Side-chain changes in a helical minibinder against a DUF7079 protein

The target, a DUF7079 domain-containing protein from Xanthomonadales: MRPPSEDIDDRAPVWDWMQQVWMDTDPAILLPAIARACAESKYTLDELEAIFWNEVRPAVSFNLGLSPVPEWAGFDIAWLKARVLRTSRFGKPLPRRWLHPYASGWWTTLRAAIVRCRDACDAR

The starting binder, 85 residues long: SEEEETKAFQRFLVTEMIEFVEEKLANNKRADDVDKKFLRKMLKDLRKIKKNADKLSEDEFYDAIEKIFKKTAKHRPKRKERLAQ

A model of the two together, with the target as the first chain:
């Protein structure tokens, strides 16, 4: 998979929708839209998993850890792009134990939804 | 070195957290006085972690941040209960 800095136009819609997992709107409400955006992307499931864990999670996961008021609906896409690029340049990802069961549970749910979206498209 | 890269990333991370909390403290229209007091305490805790970052092991650094996340997780349901009364 290309580095995120060389793939921004295709990557940005995926970042923009995946960030919602860590925002204050219940991700279950947005799951069909998040899954559709991922399913419509050029990325394989393995690539989408890497984007989720290595690009989006490091950029935005502290929103849940640092906001006592659940009101944040998402970062602006220009800010998000810049932040993903800043955090992805480091060779040290966030420790997986930080909110790991939360993120792992949502990735499992999202992966299944992406597969369903793609299978429905293939059945046509 | 690997240790220097680790410390640089940790300082970057806690600096980004401090800026996030400062933004929430200044601009969060829904934060009441209890929420603002919580944010001010969090900010003090993050600044202490940043000041001591060179003295903390990697595990100690992330454990200190995790304690802050746990306090936030406890604050959210208590806030919901407080506002429902």
């Amino acid at each position: 998979m290309r580095p995120p800095s060389e793939d921004i136009d295709d990557r940005a819609p995926v970042w923009d929708w995946m960030q919602q997992v860590w925002m204050d709107t219940d991700p279950a409400i947005l799951l069909p839209a998040i899954a559709r955006a991922c399913a419509e992307s050029k990325y394989t499931l393995d690539e989408l998993e890497a984007i989720f864990w290595n690009e989006v999670r490091p950029a935005v996961s502290f929103n849940l850890g640092l906001s006592p008021v659940p009101e944040w609906a998402g970062f602006d896409i220009a800010w998000l792009k810049a932040r993903v690029l800043r955090t992805s340049r480091f060779g040290k990802p966030l420790p997986r134990r930080w909110l790991h069961p939360y993120a792992s549970g949502w990735w499992t749910t999202l992966r299944a939804a992406i597969v369903r979206c793609r299978d429905a498209c293939d059945a046509r | 070195s690997e240790e220097e890269e680790t410390k640089a990333f940790q300082r970057f991370l806690v600096t980004e957290m401090i800026e996030f909390v400062e933004e929430k403290l200044a601009n969060n229209k829904r934060a009441d006085d209890v929420d603002k007091k919580f944010l001010r305490k969090m900010l003090k805790d993050l600044r202490k972690i940043k000041k001591n970052a060179d003295k903390l092991s990697e595990d100690e650094f992330y454990d200190a941040i995790e304690k802050i996340f746990k306090k936030t997780a406890k604050h959210r349901p208590k806030r919901k209960e407080r506002l429902a009364q």

The site included the target's hydrophobic Phe62 and Trp98, a loop from Leu66 to Trp72, and a helix bearing Arg83, Arg86 and Phe90. Nothing was measured; the structures and all effects on binding were predicted. Each design changed the reference, the best binder so far.

The first design changed phenylalanine 9 to tyrosine, glutamate 23 to leucine and tyrosine 62 to aspartate. In helix 1, Phe9 had rested on the target's Phe90 and Lys92, while Glu23 had no steady partner; Tyr62, in helix 3, had met the target's Pro95, Arg97 and Trp98. Predicted binding was essentially unchanged, and the reference stood. Tyr9 added a hydrogen bond to the target's Pro93 backbone and Leu23 reached its Phe75 and Trp79, but Asp62 kept only Arg97. Gains and losses may have cancelled.

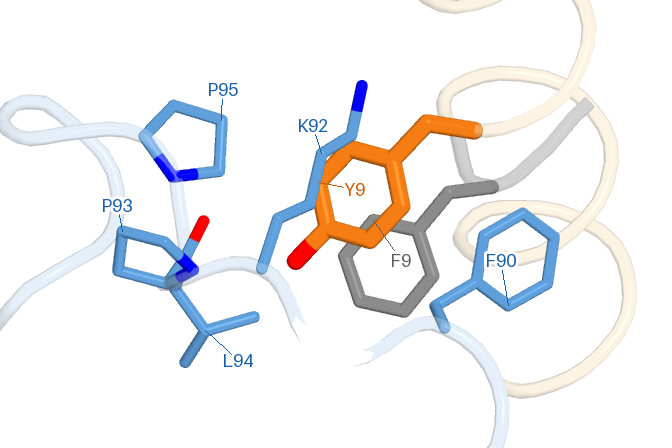
Phenylalanine 9 to tyrosine near the target's Phe90, Lys92 and Pro93, with the old side chain gray, the new one orange and target residues blue. Here and below, any dashes link polar atoms that lie close in one sampled model; the description keeps to bonds found in a majority of the models.

Next came phenylalanine 12 to arginine, glutamate 16 to arginine and aspartate 63 to leucine. On the target, Phe12 had covered Arg86, Thr87 and Phe90, Glu16 had paired with Arg83 and Arg86, and Asp63 had grazed Arg97. Predicted binding was far weaker, with no reliable placement of the binder. Arginines facing arginines probably repelled, though no change was isolated.

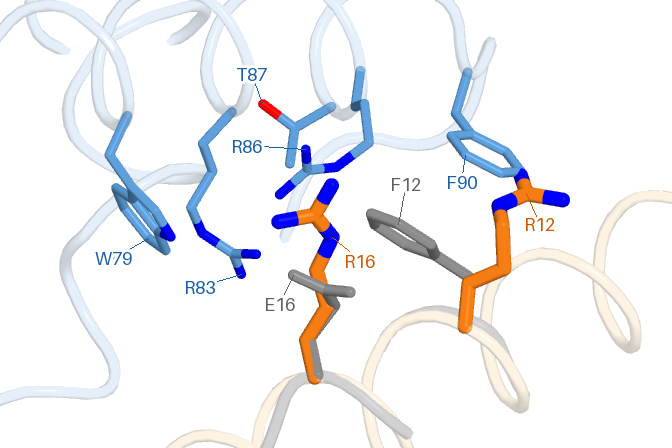
Phenylalanine 12 and glutamate 16 to arginine, overlaid on the earlier pose near the target's Arg83, Arg86 and Phe90.

Another design combined glutamate 2 to tyrosine, methionine 17 to alanine and lysine 74 to glutamate. Only Met17, in helix 1, had made steady contact, with the target's Phe62, Leu66 and Trp98. The modelled interface improved greatly, and this became the reference. Ala17 touched just the target's Phe62, and the other two stayed unengaged. A smaller residue may have let the helix settle closer, but the credit could not be divided.

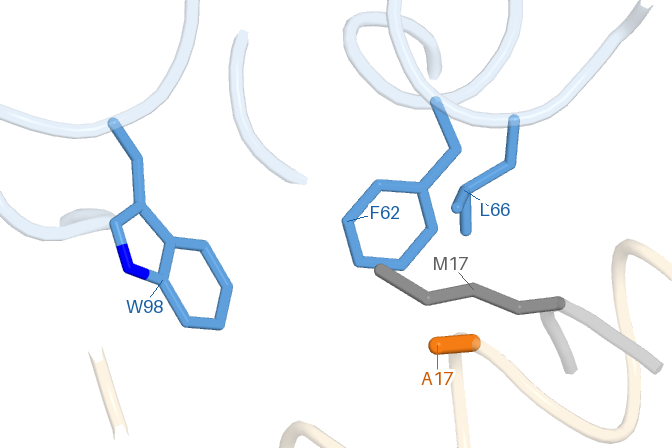
Methionine 17 to alanine beside the target's Phe62, Leu66 and Trp98.

Phenylalanine 12 to tryptophan was then joined by phenylalanine 20 to leucine and arginine 76 to methionine. Phe12 had lain on the target's Thr87 and Phe90, and Phe20 among its Phe62, Leu66, Phe75 and Trp79. Arg76, in helix 3, had paired with the target's Asp24 and hydrogen-bonded to its backbone at Asn63 and Ser67. The modelled interface deteriorated sharply, leaving no trustworthy pose. Crowding at 12, poorer filling at 20 or lost polar bonds at 76 could each have contributed.

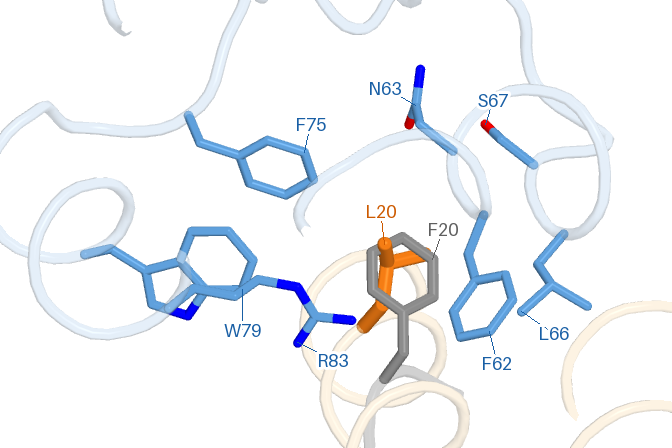
Phenylalanine 20 to leucine among the target's Phe62, Leu66, Phe75 and Trp79.

The following design made glutamate 19 to lysine, phenylalanine 38 to tyrosine and arginine 76 to threonine. Glu19 had paired with the target's Arg86, Phe38 in helix 2 had touched its Pro68, and Arg76 had held its Asp24 and loop backbone. Predicted binding came out much weaker. Lys19 put a positive charge beside the target's Arg86, while Tyr38 and Thr76 touched only its Pro68. Repulsion and lost polar bonds were both plausible causes.

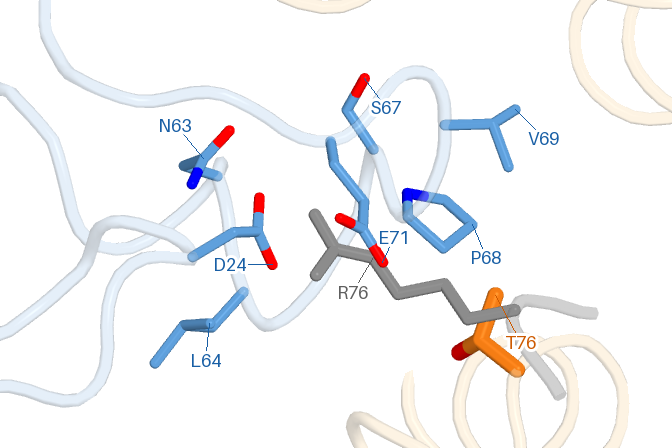
Arginine 76 to threonine near the target's Asp24, Ser67 and Pro68.

Phenylalanine 9 to tyrosine was tried alone, at the contact with the target's Phe90 and Lys92. Predicted binding was stronger, and the design became the reference. The ring kept both partners and added the target's Pro95, with a hydrogen bond to the Pro93 backbone. The hydroxyl probably supplied an anchor at no cost in packing.

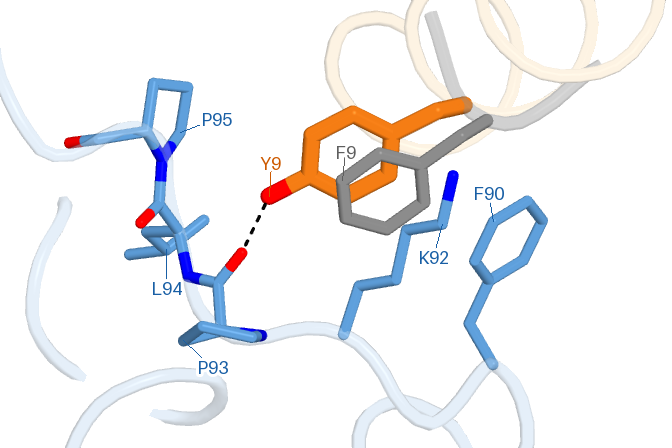
Phenylalanine 9 to tyrosine beside the target's Phe90, Pro93 and Pro95.

Threonine 6 to asparagine, lysine 24 to glutamine and arginine 47 to lysine went in together. Only Lys24, in helix 1, had been engaged, hydrogen-bonding to the target's Asn63 and Ser67 and lying against its Trp72. The modelled interface deteriorated markedly. Gln24 lost the Asn63 bond, perhaps the main cost, since Asn6 merely brushed the target's Lys92 and Lys47 had no steady partner.

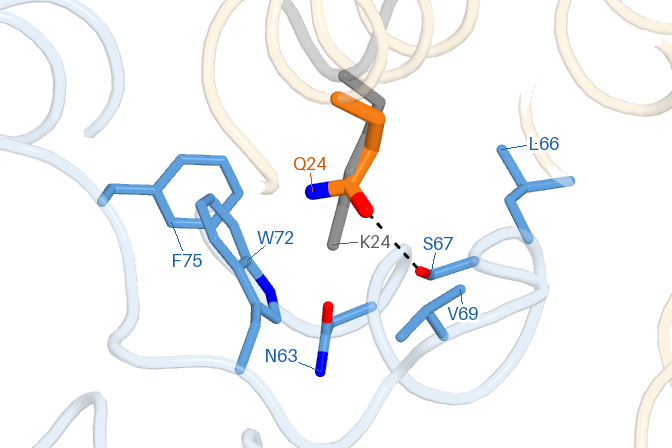
Lysine 24 to glutamine near the target's Asn63, Ser67 and Trp72.

Lysine 24 to glutamine was then made by itself, at the same contacts. Predicted binding was again far weaker, so this change sufficed. Gln24 kept the target's Ser67 and Trp72 but not Asn63, and the binder's Glu19 and Phe20 lost the target's Arg83. Lysine's reach and charge seemed to help seat the helix.

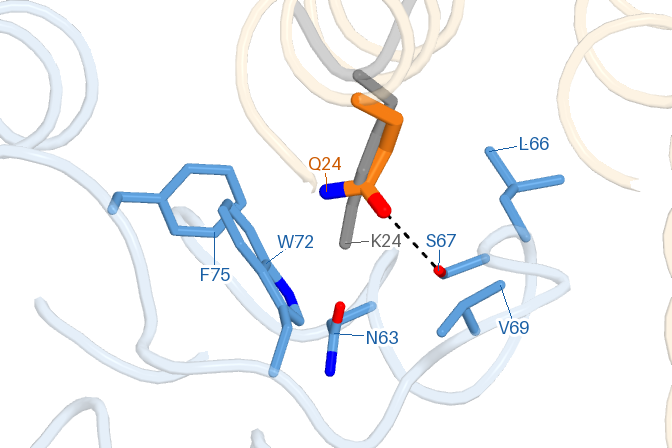
Lysine 24 to glutamine alone, with the target's Asn63, Ser67 and Trp72.

Leucine 13 to phenylalanine altered a helix 1 residue lying on the target's Pro95 and Trp98. The modelled interface deteriorated. The ring met the target's Phe62 instead, and the binder's Glu16 and Glu19 lost bonds to the target's Arg83, suggesting that the bulk disturbed the fit.

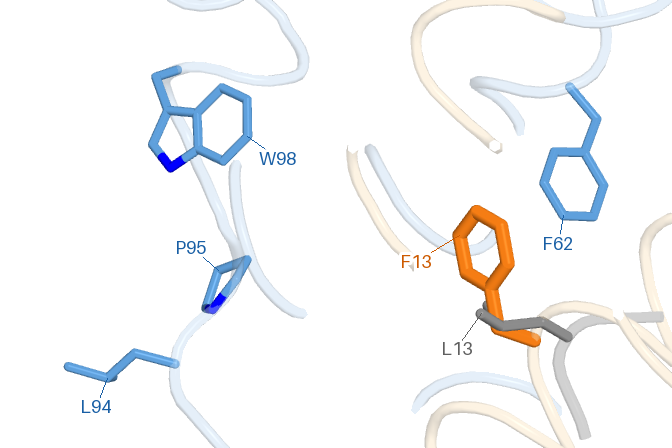
Leucine 13 to phenylalanine near the target's Phe62, Pro95 and Trp98.

Threonine 15 to serine involved a helix 1 position without steady target contact. Predicted binding held about level, and the reference was kept. Serine found no partner either, so the lost methyl presumably mattered little.

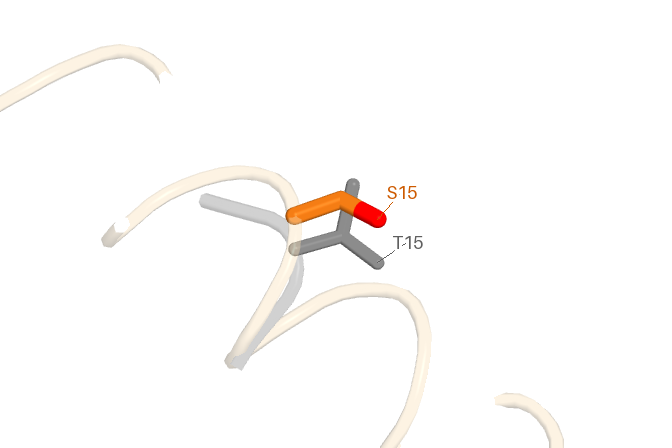
Threonine 15 to serine, with no target residue near enough to draw.

In the loop after helix 1, arginine 30 to histidine replaced a salt-bridge partner of the target's Glu71. Predicted binding was weaker. Histidine only grazed the target's Val69; shorter and mostly neutral, it was probably unable to sustain the pairing.

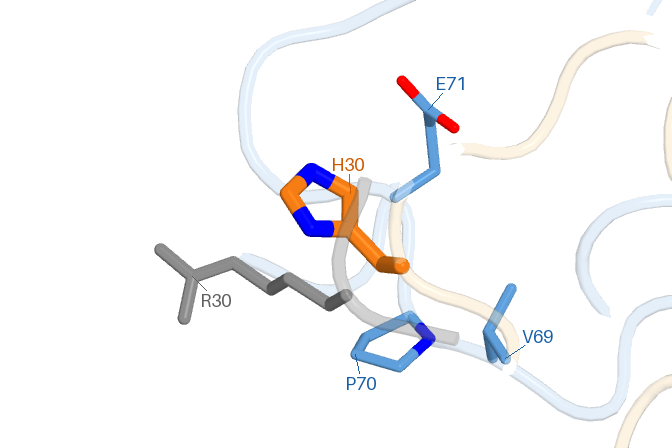
Arginine 30 to histidine beside the target's Val69 and Glu71.

A further design carried asparagine 28 to serine, arginine 30 to lysine and threonine 72 to isoleucine. On the target, Asn28 had touched Val69 and Trp72, Arg30 had paired with Glu71, and Thr72 in helix 3 had nestled against Gly65 through Pro68. The modelled interface deteriorated severely, and the binder could not be placed reliably. Isoleucine may have crowded the target's loop, but all three changes bordered it.

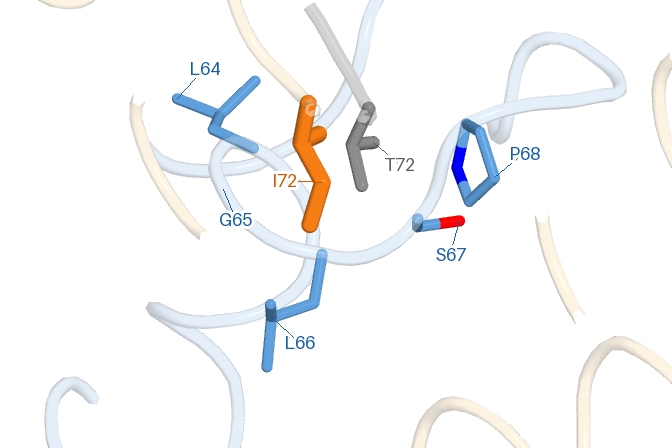
Threonine 72 to isoleucine against the target's Gly65 through Pro68.

Tyrosine 9 to valine removed the ring that touched the target's Phe90, Lys92 and Pro95 and bonded to Pro93. Predicted binding weakened. Valine kept only Phe90 and Pro95, consistent with this spot favoring both reach and a hydrogen-bond donor.

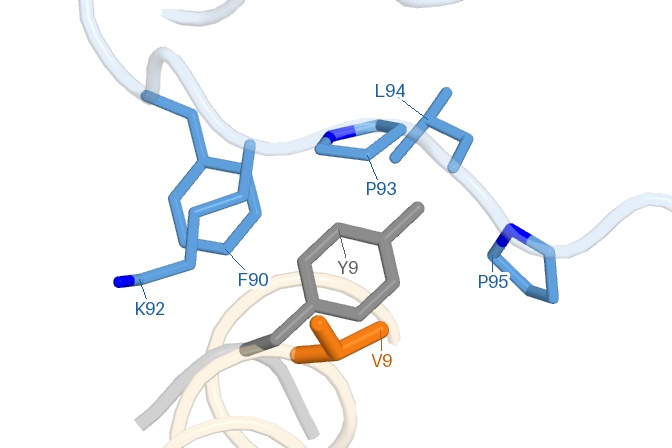
Tyrosine 9 to valine near the target's Phe90, Lys92, Pro93 and Pro95.

Glutamate 23 to aspartate shortened a side chain that now lay on the target's Phe75 and Trp79. The modelled interface was about as good as before, and the reference stayed. Aspartate made no steady contact, suggesting that this packing was dispensable or offset by shifts elsewhere.

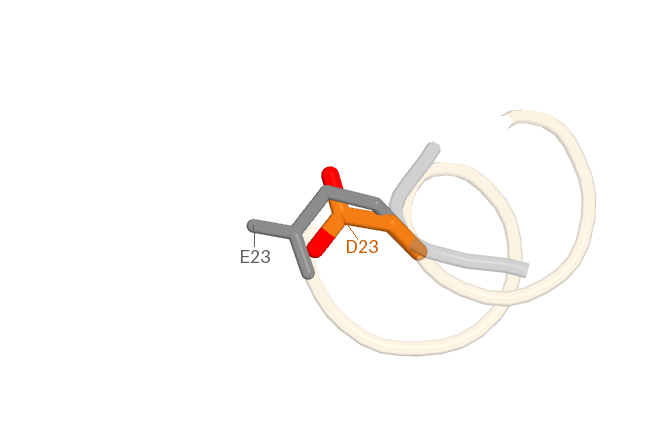
Glutamate 23 to aspartate, with the old binder overlaid on the new pose and no target residue near enough to draw.

Phenylalanine 69 to isoleucine changed a helix 3 ring set against the target's Phe62, Gly65, Leu66 and Trp98. Predicted binding became much weaker. Isoleucine retained just Gly65 and Trp98, probably leaving this hydrophobic patch underfilled.

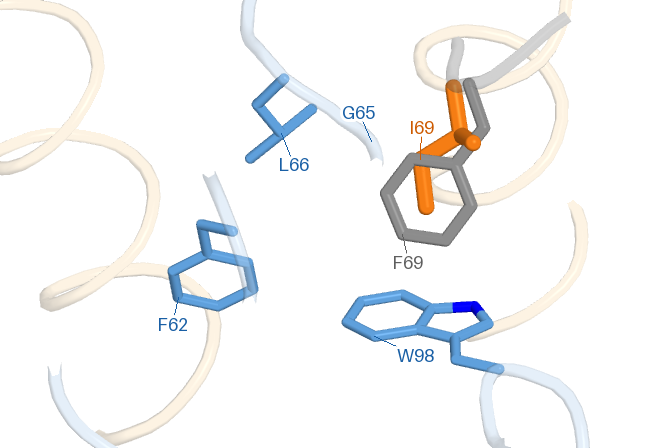
Phenylalanine 69 to isoleucine among the target's Phe62, Gly65, Leu66 and Trp98.

Arginine 79 to asparagine, farther along helix 3, replaced a residue touching the target's Pro70. The modelled interface deteriorated substantially. Asparagine instead met the target's Leu64 and hydrogen-bonded to its Ser67 backbone. These contacts did not explain so large a loss.

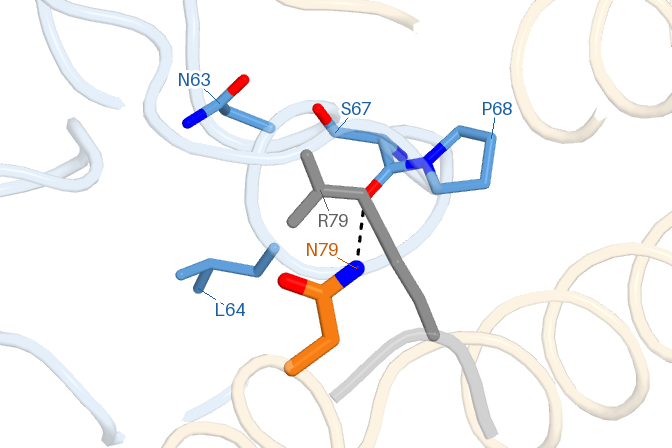
Arginine 79 to asparagine near the target's Leu64 and Ser67, with the old binder overlaid on the new pose.

Phenylalanine 12 to asparagine was combined with arginine 30 to asparagine and tyrosine 62 to aspartate. On the target, the old residues had contacted Thr87 and Phe90, Glu71, and Pro95, Arg97 and Trp98, respectively. Predicted binding was weaker. Asn12 kept only Phe90, Asn30 lost the salt bridge, and Asp62 touched Pro95 with a backbone hydrogen bond to Trp98. Reduced packing and lost charge pairing may both have counted.

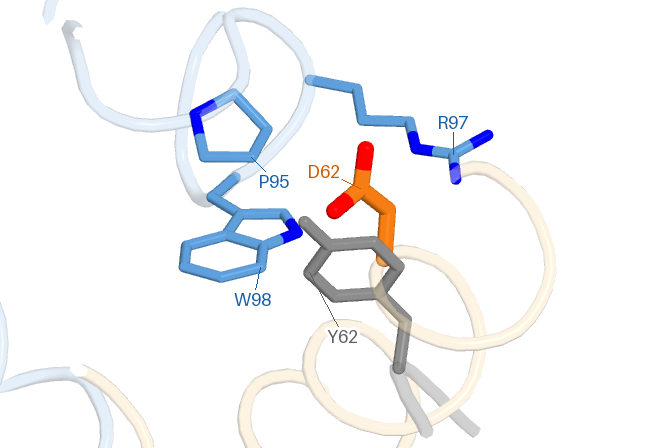
Tyrosine 62 to aspartate beside the target's Pro95, Arg97 and Trp98.

The best design carried glutamate 2 to tyrosine, phenylalanine 9 to tyrosine, methionine 17 to alanine and lysine 74 to glutamate. Its interface was confidently modelled, and predicted binding was far stronger than at the start.

Its sequence: SYEEETKAYQRFLVTEAIEFVEEKLANNKRADDVDKKFLRKMLKDLRKIKKNADKLSEDEFYDAIEKIFKKTAEHRPKRKERLAQ

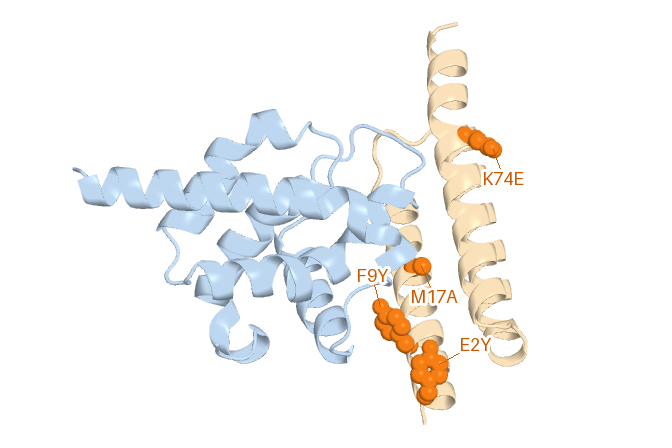
The final complex, with the target pale blue, the binder pale orange and side chains differing from the start as orange spheres.

The predictions favored a binder that filled the target's hydrophobic patches and anchored its loops. Single changes supported the binder's Tyr9 for packing and a backbone hydrogen bond, Leu13 for moderate bulk, Phe69 for a full aromatic ring, and long, basic Lys24, Arg30 and Arg79 along the target's Asn63 to Trp72 stretch. Combined changes suggested, less firmly, keeping the binder's Phe12, Phe20, Thr72 and Arg76, a small residue at 17, and acids at 16 and 19. Binder positions 15 and 23 tolerated conservative changes. The predictions argued against positive charge facing the target's Arg83 and Arg86, extra bulk at binder position 13, and shortening the side chains at 9, 24, 30, 69 or 79.